The target is an eCIS core domain-containing protein from Alphaproteobacteria.

Target sequence, possibly a single domain of the protein: MRMVWLQRKLTTGERLLLPPSLAAAIDLDAVRIIARWHTPIAAMLKVTVVRGDHIFWKGAPEEATSIAERAHLAHELVHVWQYRALKRTGIELLASRRYLYALDQRRPFHAYGYEQQASIVEDYVRLRDGVRPRRAGEPFPALADYERVIASAAGLRA

Starting minibinder, 64 residues: MTHAERFARAQRTVRAEARRQGLTPSQEATVMRLVRASEGFDPEDVRDFGIMLVAALRDGRVSQ

Backbone model:
Amino acid sequence: MRMVWLQRKLTTGERLLLPPSLAAAIDLDAVRIIARWHTPIAAMLKVTVVRGDHIFWKGAPEEATSIAERAHLAHELVHVWQYRALKRTGIELLASRRYLYALDQRRPFHAYGYEQQASIVEDYVRLRDGVRPRRAGEPFPALADYERVIASAAGLRA
Amino acid sequence: MTHAERFARAQRTVRAEARRQGLTPSQEATVMRLVRASEGFDPEDVRDFGIMLVAALRDGRVSQ
Repeated sequence: MRMVWLQRKLTTGERLLLPPSLAAAIDLDAVRIIARWHTPIAAMLKVTVVRGDHIFWKGAPEEATSIAERAHLAHELVHVWQYRALKRTGIELLASRRYLYALDQRRPFHAYGYEQQASIVEDYVRLRDGVRPRRAGEPFPALADYERVIASAAGLRA
Repeated sequence: MTHAERFARAQRTVRAEARRQGLTPSQEATVMRLVRASEGFDPEDVRDFGIMLVAALRDGRVSQ
């Protein structure tokens, strides 16, 4: 492991991961990626933890460039959005492990659960990059369906 | 509340959750060891992640 840095800002490419409706509600300049586990508990669980604008991502690359890295970071940036827009860090929701969703174009983004919102955006990033969704049911939603649902998040700031 | 008081409350909460969810004594011991090892962190975070660990052990998603 090369630990030239312990924390870093988002790169220019990473700042473009979130759709505009979500990106507008967070302070991208305040986001920090911290290349270590949050707590011994998080280390045992092997989970990336978001607290406020801080993303505790053990093994984080200097830039998220692969599809897996980009999807993972997008997932965690939704948790930053949830902190900013909803004041939630929702560990009890994480304990329920509700990541799967059925995308309904008539259901606004805020009506989905804590991890479902992150999974929707993660899968949007996959589809944008030409890779199939991982948490949606089959048949997979079209990219435009994701765009419409995520756009409904505009103006959800508290 | 002081940090020590908040942390004591977090420990009680996580231990109670481990018992409510039916963790074995060995699983509970593992949870409480990691909770204690996390004393320097925000107690409410320790509580929340401790509860998550209880669920993961209950469901077999992690091993001791």

All structures and effects on binding described here are computed predictions, not laboratory measurements.

## Design 1: aspartate at 49

The substitution p.Phe49Asp, in binder helix 3, is predicted to be beneficial and gives the new running best. Phenylalanine rests against target Ile41, Val49 and Ile91. Aspartate keeps the Ile41 contact, hydrogen-bonds to target His38 and Thr39, and forms a salt bridge with target Arg51. Nearby, binder Asp45 gains a hydrogen bond to that histidine, and binder Asp48 pairs with that arginine. A carboxylate probably satisfies polar groups here that a phenyl ring cannot.

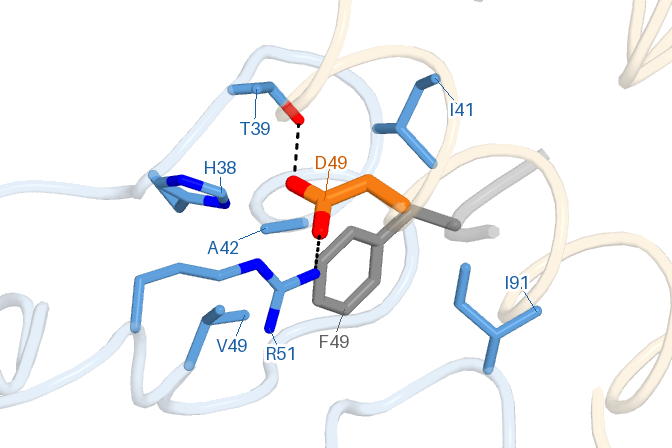
Binder p.Phe49Asp, old side chain gray and new orange, with target residues including His38, Thr39, Ile41 and Arg51 in blue. Dashes in these pictures mark polar contacts in a single prediction; the text goes by what most predictions agree on, which may be fewer bonds.

## Design 2: positions 38 and 41

With p.Ser38Trp/p.Phe41His, the design is predicted to bind far worse than the running best. Tryptophan keeps serine's contact with target Pro40 and adds target Ile41, which binder Leu53 stops touching. In the binder loop, Phe41 spans target His38, Thr39 and Pro40, whereas histidine reaches only the proline. Either crowding or reduced loop coverage could be responsible.

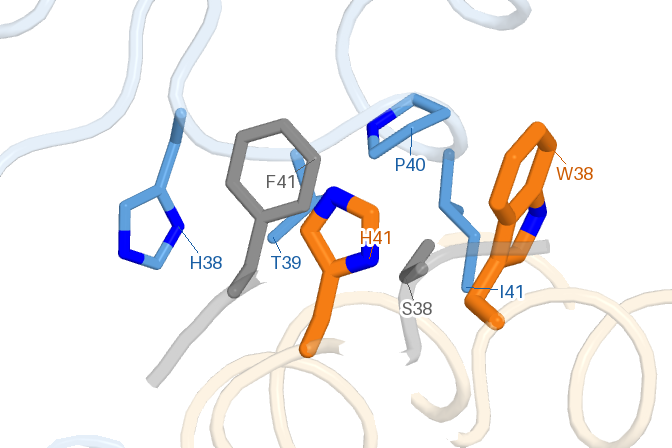
Binder p.Ser38Trp/p.Phe41His beside target His38, Thr39, Pro40 and Ile41.

## Design 3: positions 35, 46 and 48

The combination p.Val35Ala/p.Val46Ser/p.Asp48Asn is predicted to be strongly deleterious and is dropped. Asparagine touches target Ile91 but lacks the charge for aspartate's salt bridge to target Arg51. Both valines, like their replacements, only graze the target, so any cost there may lie in the binder's own packing.

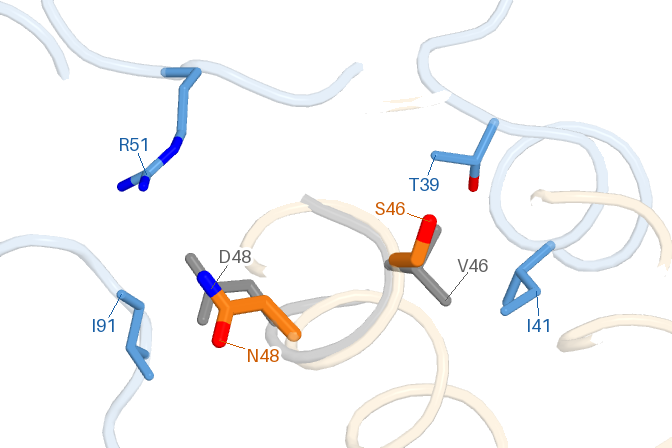
Binder p.Val46Ser/p.Asp48Asn with target Thr39, Ile41, Arg51 and Ile91.

## Design 4: positions 45, 48 and 50

Worse binding is predicted for p.Asp45Phe/p.Asp48Asn/p.Gly50Ala. Binder Phe45 still lies against target His38 but loses the hydrogen bond, and binder Asn48 exchanges the salt bridge to target Arg51 for contact with target Leu93. Binder residue 50 hardly reaches the target either way. The lost polar interactions are a plausible cause.

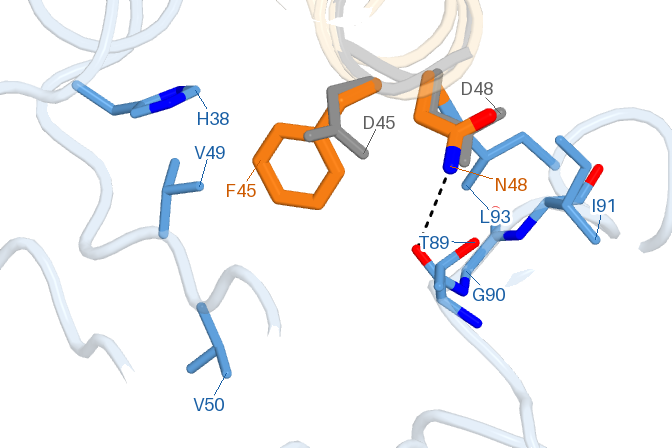
Binder p.Asp45Phe/p.Asp48Asn, with the old binder overlaid on the new pose, near target His38, Ile91 and Leu93.

## Design 5: positions 41, 45 and 50

The set p.Phe41His/p.Asp45Phe/p.Gly50Ala is predicted to be deleterious, leaving design 1 as the running best. Histidine hydrogen-bonds to the backbone of target His38 and touches Thr39, but gives up Pro40. Binder Phe45 meets target His38 and Arg51 without aspartate's hydrogen bond, and binder Asp48 loses its salt bridge. The new contacts apparently do not repay these losses.

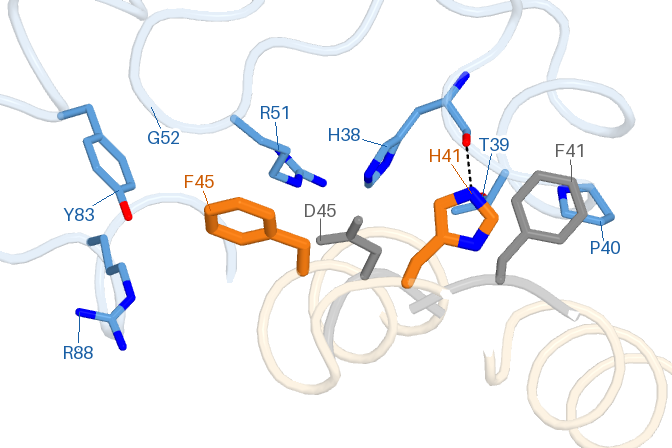
Binder p.Phe41His/p.Asp45Phe near target His38, Thr39, Pro40 and Arg51.

## Design 6: tyrosine at 55

On its own, p.Ala55Tyr is predicted to be beneficial, and it joins the running best. Alanine scarcely reaches target Leu94 from helix 3. Tyrosine settles against that leucine, and binder Met52 now touches it too. The larger side chain likely helps by covering exposed hydrophobic surface.

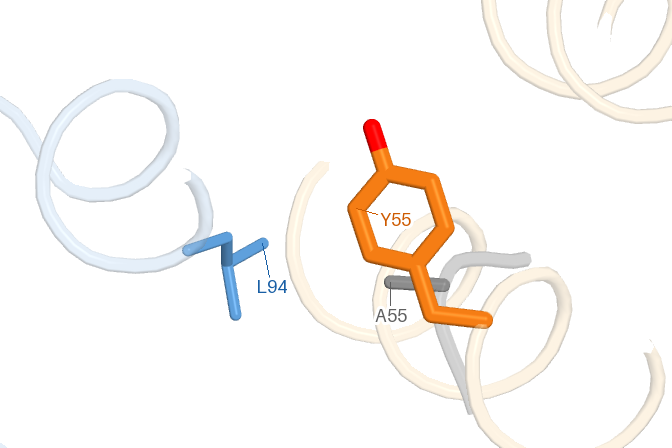
Binder p.Ala55Tyr next to target Leu94.

## Design 7: methionine at 41

The p.Phe41Met design is predicted to bind worse. In the running best, this loop phenylalanine covers target Thr39 and Pro40, while methionine retains only Thr39. Aromatic rings often stack well against proline, which may explain why a flexible hydrophobic chain is a poor substitute.

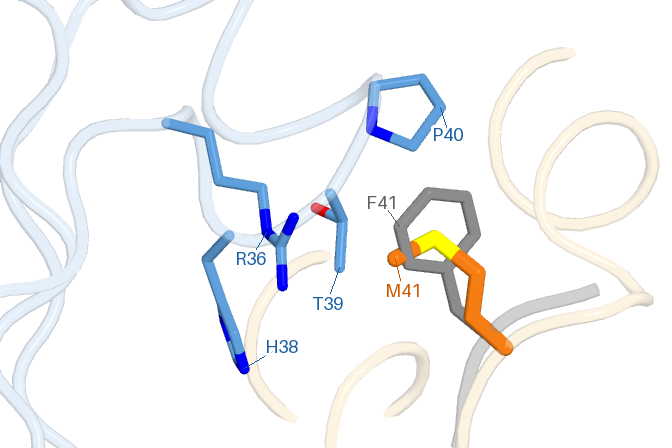
Binder p.Phe41Met with target Arg36, His38, Thr39 and Pro40.

## Design 8: isoleucine at 41

At the same site, p.Phe41Ile is predicted to be deleterious, so phenylalanine stays. Isoleucine touches target Thr39 but misses Pro40, and binder Ser38 also loses that proline. Hydrophobicity alone seems insufficient: histidine, methionine and isoleucine all fail to cover both target residues at once.

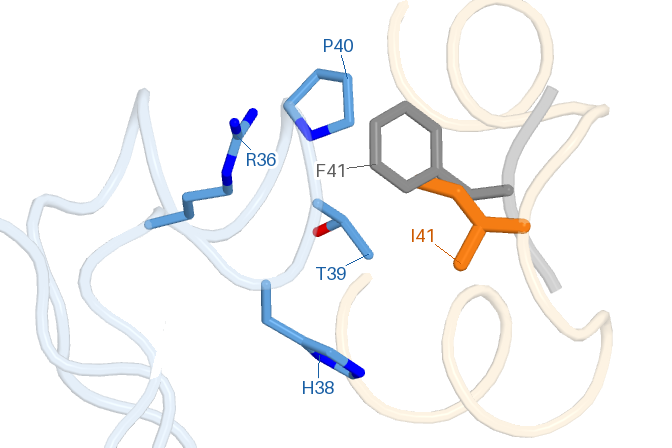
Binder p.Phe41Ile with target Arg36, His38, Thr39 and Pro40.

## Design 9: positions 34 and 48

Better binding is predicted for p.Leu34Ala/p.Asp48Tyr, and both substitutions carry forward. Tyrosine gives up the salt bridge to target Arg51 but lies across target Val49, Arg51, Gly90 and Leu94, while binder Met52 also picks up that valine. In binder helix 2, alanine loses most of leucine's contact with target Met44. Broad aromatic packing is the likelier source of the gain, although neither substitution is tested alone.

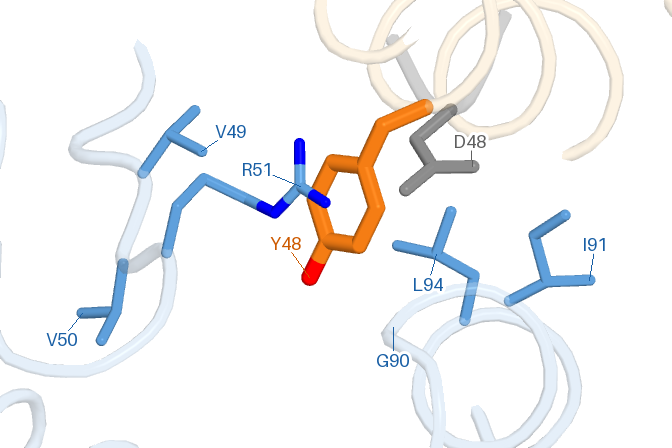
Binder p.Asp48Tyr among target Val49, Arg51, Gly90 and Leu94.

## Design 10: positions 46, 50 and 51

Together, p.Val46Tyr/p.Gly50Ile/p.Ile51Tyr are predicted to be deleterious. These binder positions previously make little or no target contact. Now the first two press on target Ile41 and the third on target Leu94. However, binder Asp45 loses its hydrogen bond to target His38 and its salt bridge to Arg51, gaining only a backbone hydrogen bond with that arginine. Binder Tyr48 also loses target Val49. The added bulk may displace more valuable interactions.

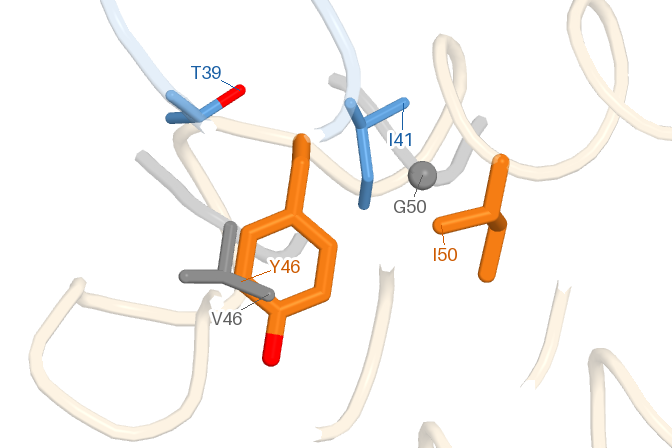
Binder p.Val46Tyr/p.Gly50Ile beside target Thr39 and Ile41.

## Design 11: positions 44 and 49

The pair p.Glu44Lys/p.Asp49Thr is predicted to bind worse and is not kept. Lysine removes glutamate's salt bridge and puts a positive charge near target Arg51. Threonine preserves aspartate's packing and its hydrogen bond to target Thr39, but not the one to target His38. Both changes remove acidity from a patch that seems to favor it.

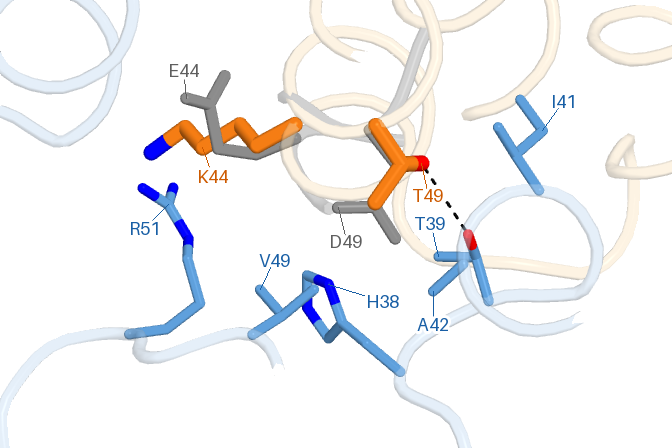
Binder p.Glu44Lys/p.Asp49Thr near target His38, Thr39, Ile41 and Arg51.

## Design 12: positions 48, 52 and 55

For p.Tyr48Asp/p.Met52Leu/p.Tyr55Glu, the prediction is far worse binding. Aspartate and glutamate form salt bridges with target Arg51 and Arg97, respectively, but most of the tyrosines' packing disappears. Leucine touches only target Leu94, where methionine also reaches Leu45, Val47 and Val49. Exposed charge pairs probably cannot replace so much nonpolar contact.

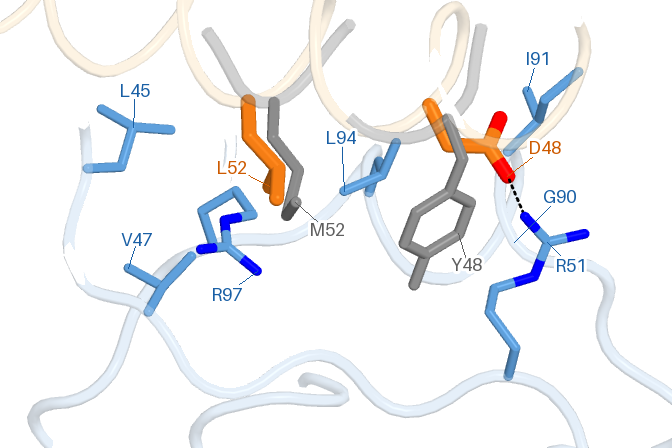
Binder p.Tyr48Asp/p.Met52Leu with target Leu45, Val47, Arg51 and Leu94.

## Design 13: positions 52 and 59

The effect of p.Met52His/p.Asp59Asn is predicted to be neutral, and design 9 remains the running best. Histidine loses target Val49 but keeps Leu45, Val47 and Leu94, apparently enough to stand in for methionine. Binder residue 59 only brushes target Arg97, with or without its charge.

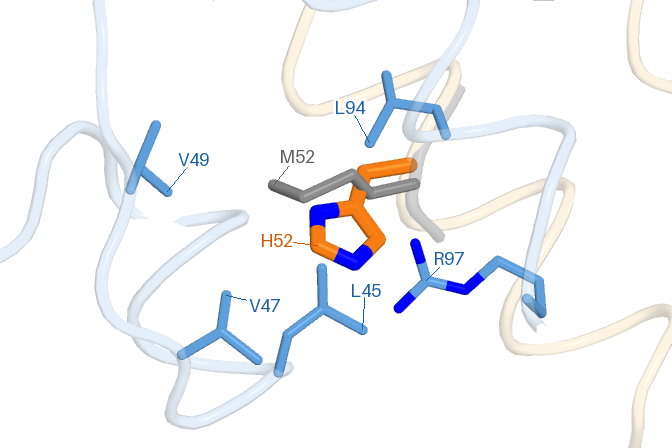
Binder p.Met52His among target Leu45, Val47, Val49 and Leu94.

## Design 14: positions 45 and 48

Introducing p.Asp45Phe/p.Tyr48Asp is predicted to be strongly deleterious. Phenylalanine contacts target His38, Arg51 and Phe56 but forfeits aspartate's hydrogen bond and salt bridge. Binder Asp48 pairs with target Arg51 and still touches Leu94, yet loses Val49 and Gly90. Binder Met52 loses that valine too. The binder's overall composition is unchanged, which suggests that the placement of the acid and the ring matters more than simply having one of each.

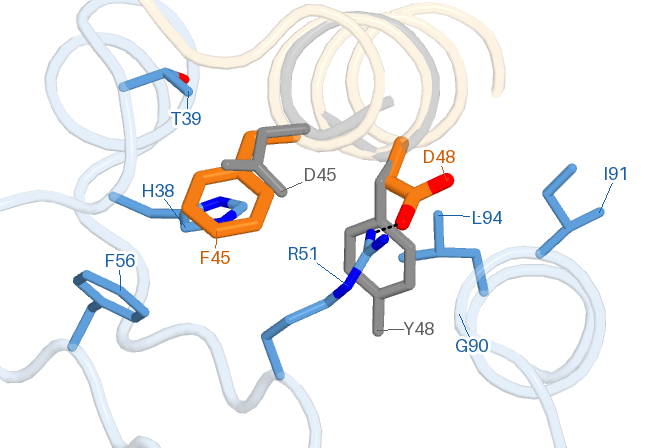
Binder p.Asp45Phe/p.Tyr48Asp near target His38, Arg51, Phe56 and Leu94.

## Design 15: positions 9, 37 and 50

With p.Arg9Glu/p.Ala37Val/p.Gly50Ala, the design is predicted to bind better and becomes the running best. Direct contacts do not explain this. Before and after, binder residue 9 has no stable target partner, while residues 37 and 50 merely skim target Pro40 and Ile41, respectively. Binder Ala34 does gain contact with target Ile41 and Met44, so helix 2 may sit more snugly.

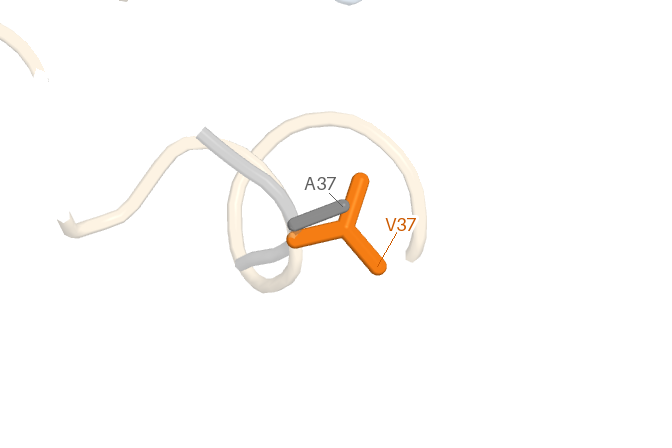
Binder p.Ala37Val, with no target residue near enough to be drawn.

## Design 16: positions 44, 48 and 52

The substitutions p.Glu44Asp/p.Tyr48Phe/p.Met52Val are predicted to be neutral and are not adopted. Either acid at binder position 44 makes only marginal contact with target Arg51. Phenylalanine retains tyrosine's partners except target Ile91, suggesting that the ring matters more than the hydroxyl. Valine keeps target Leu94 and trades Val47 and Val49 for Leu45.

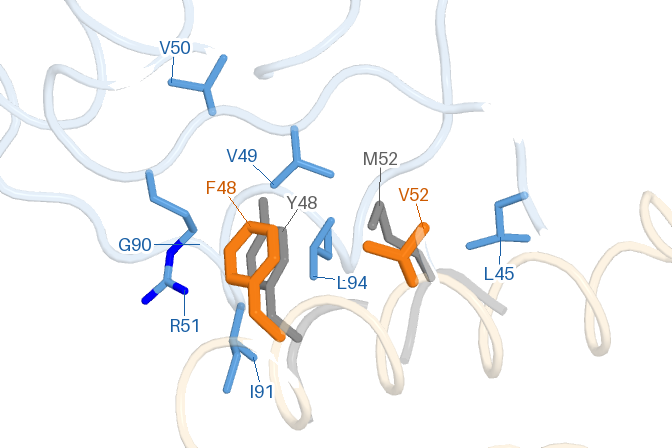
Binder p.Tyr48Phe/p.Met52Val with target Leu45, Val49, Arg51, Ile91 and Leu94.

## What the predictions favor

Design 15 is the overall best. It has a confidently modelled interface and is predicted to bind far better than the start, carrying p.Arg9Glu/p.Leu34Ala/p.Ala37Val/p.Asp48Tyr/p.Phe49Asp/p.Gly50Ala/p.Ala55Tyr.

Final sequence: MTHAERFAEAQRTVRAEARRQGLTPSQEATVMRAVRVSEGFDPEDVRYDAIMLVYALRDGRVSQ

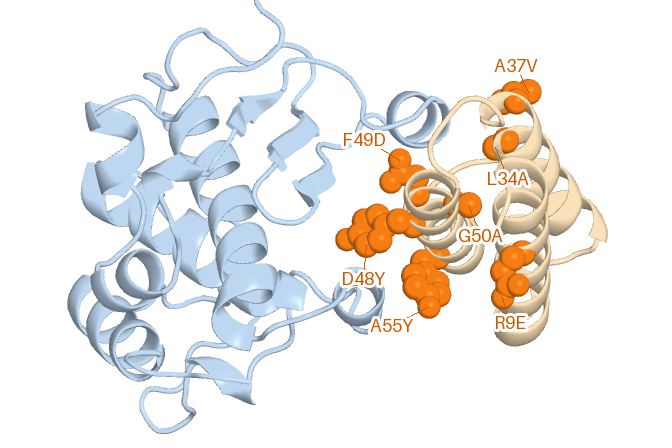
The final complex, with the target pale blue, the binder pale orange and side chains that differ from the start as orange spheres.

Binder helix 3 carries most of the interface, and the predictions favor two kinds of chemistry along it. Facing target His38, Thr39 and Arg51, they favor aspartates at binder positions 45 and 49. Facing the nonpolar surface around target Val49, Ile91 and Leu94, they favor an aromatic ring at binder position 48 and tyrosine at 55. Binder position 52 seems more tolerant, with methionine, histidine and valine all appearing in comparable designs.

Outside that helix, the predictions favor binder Phe41 across target Thr39 and Pro40, with small Ala34 and Ser38 fitting alongside in the best design. They disfavor replacing that phenylalanine, removing the acids at 45 or 49, and trading the aromatic packing for salt bridges. Designs that crowd target Ile41 with bulky side chains also fare worse in prediction, even though they add contacts.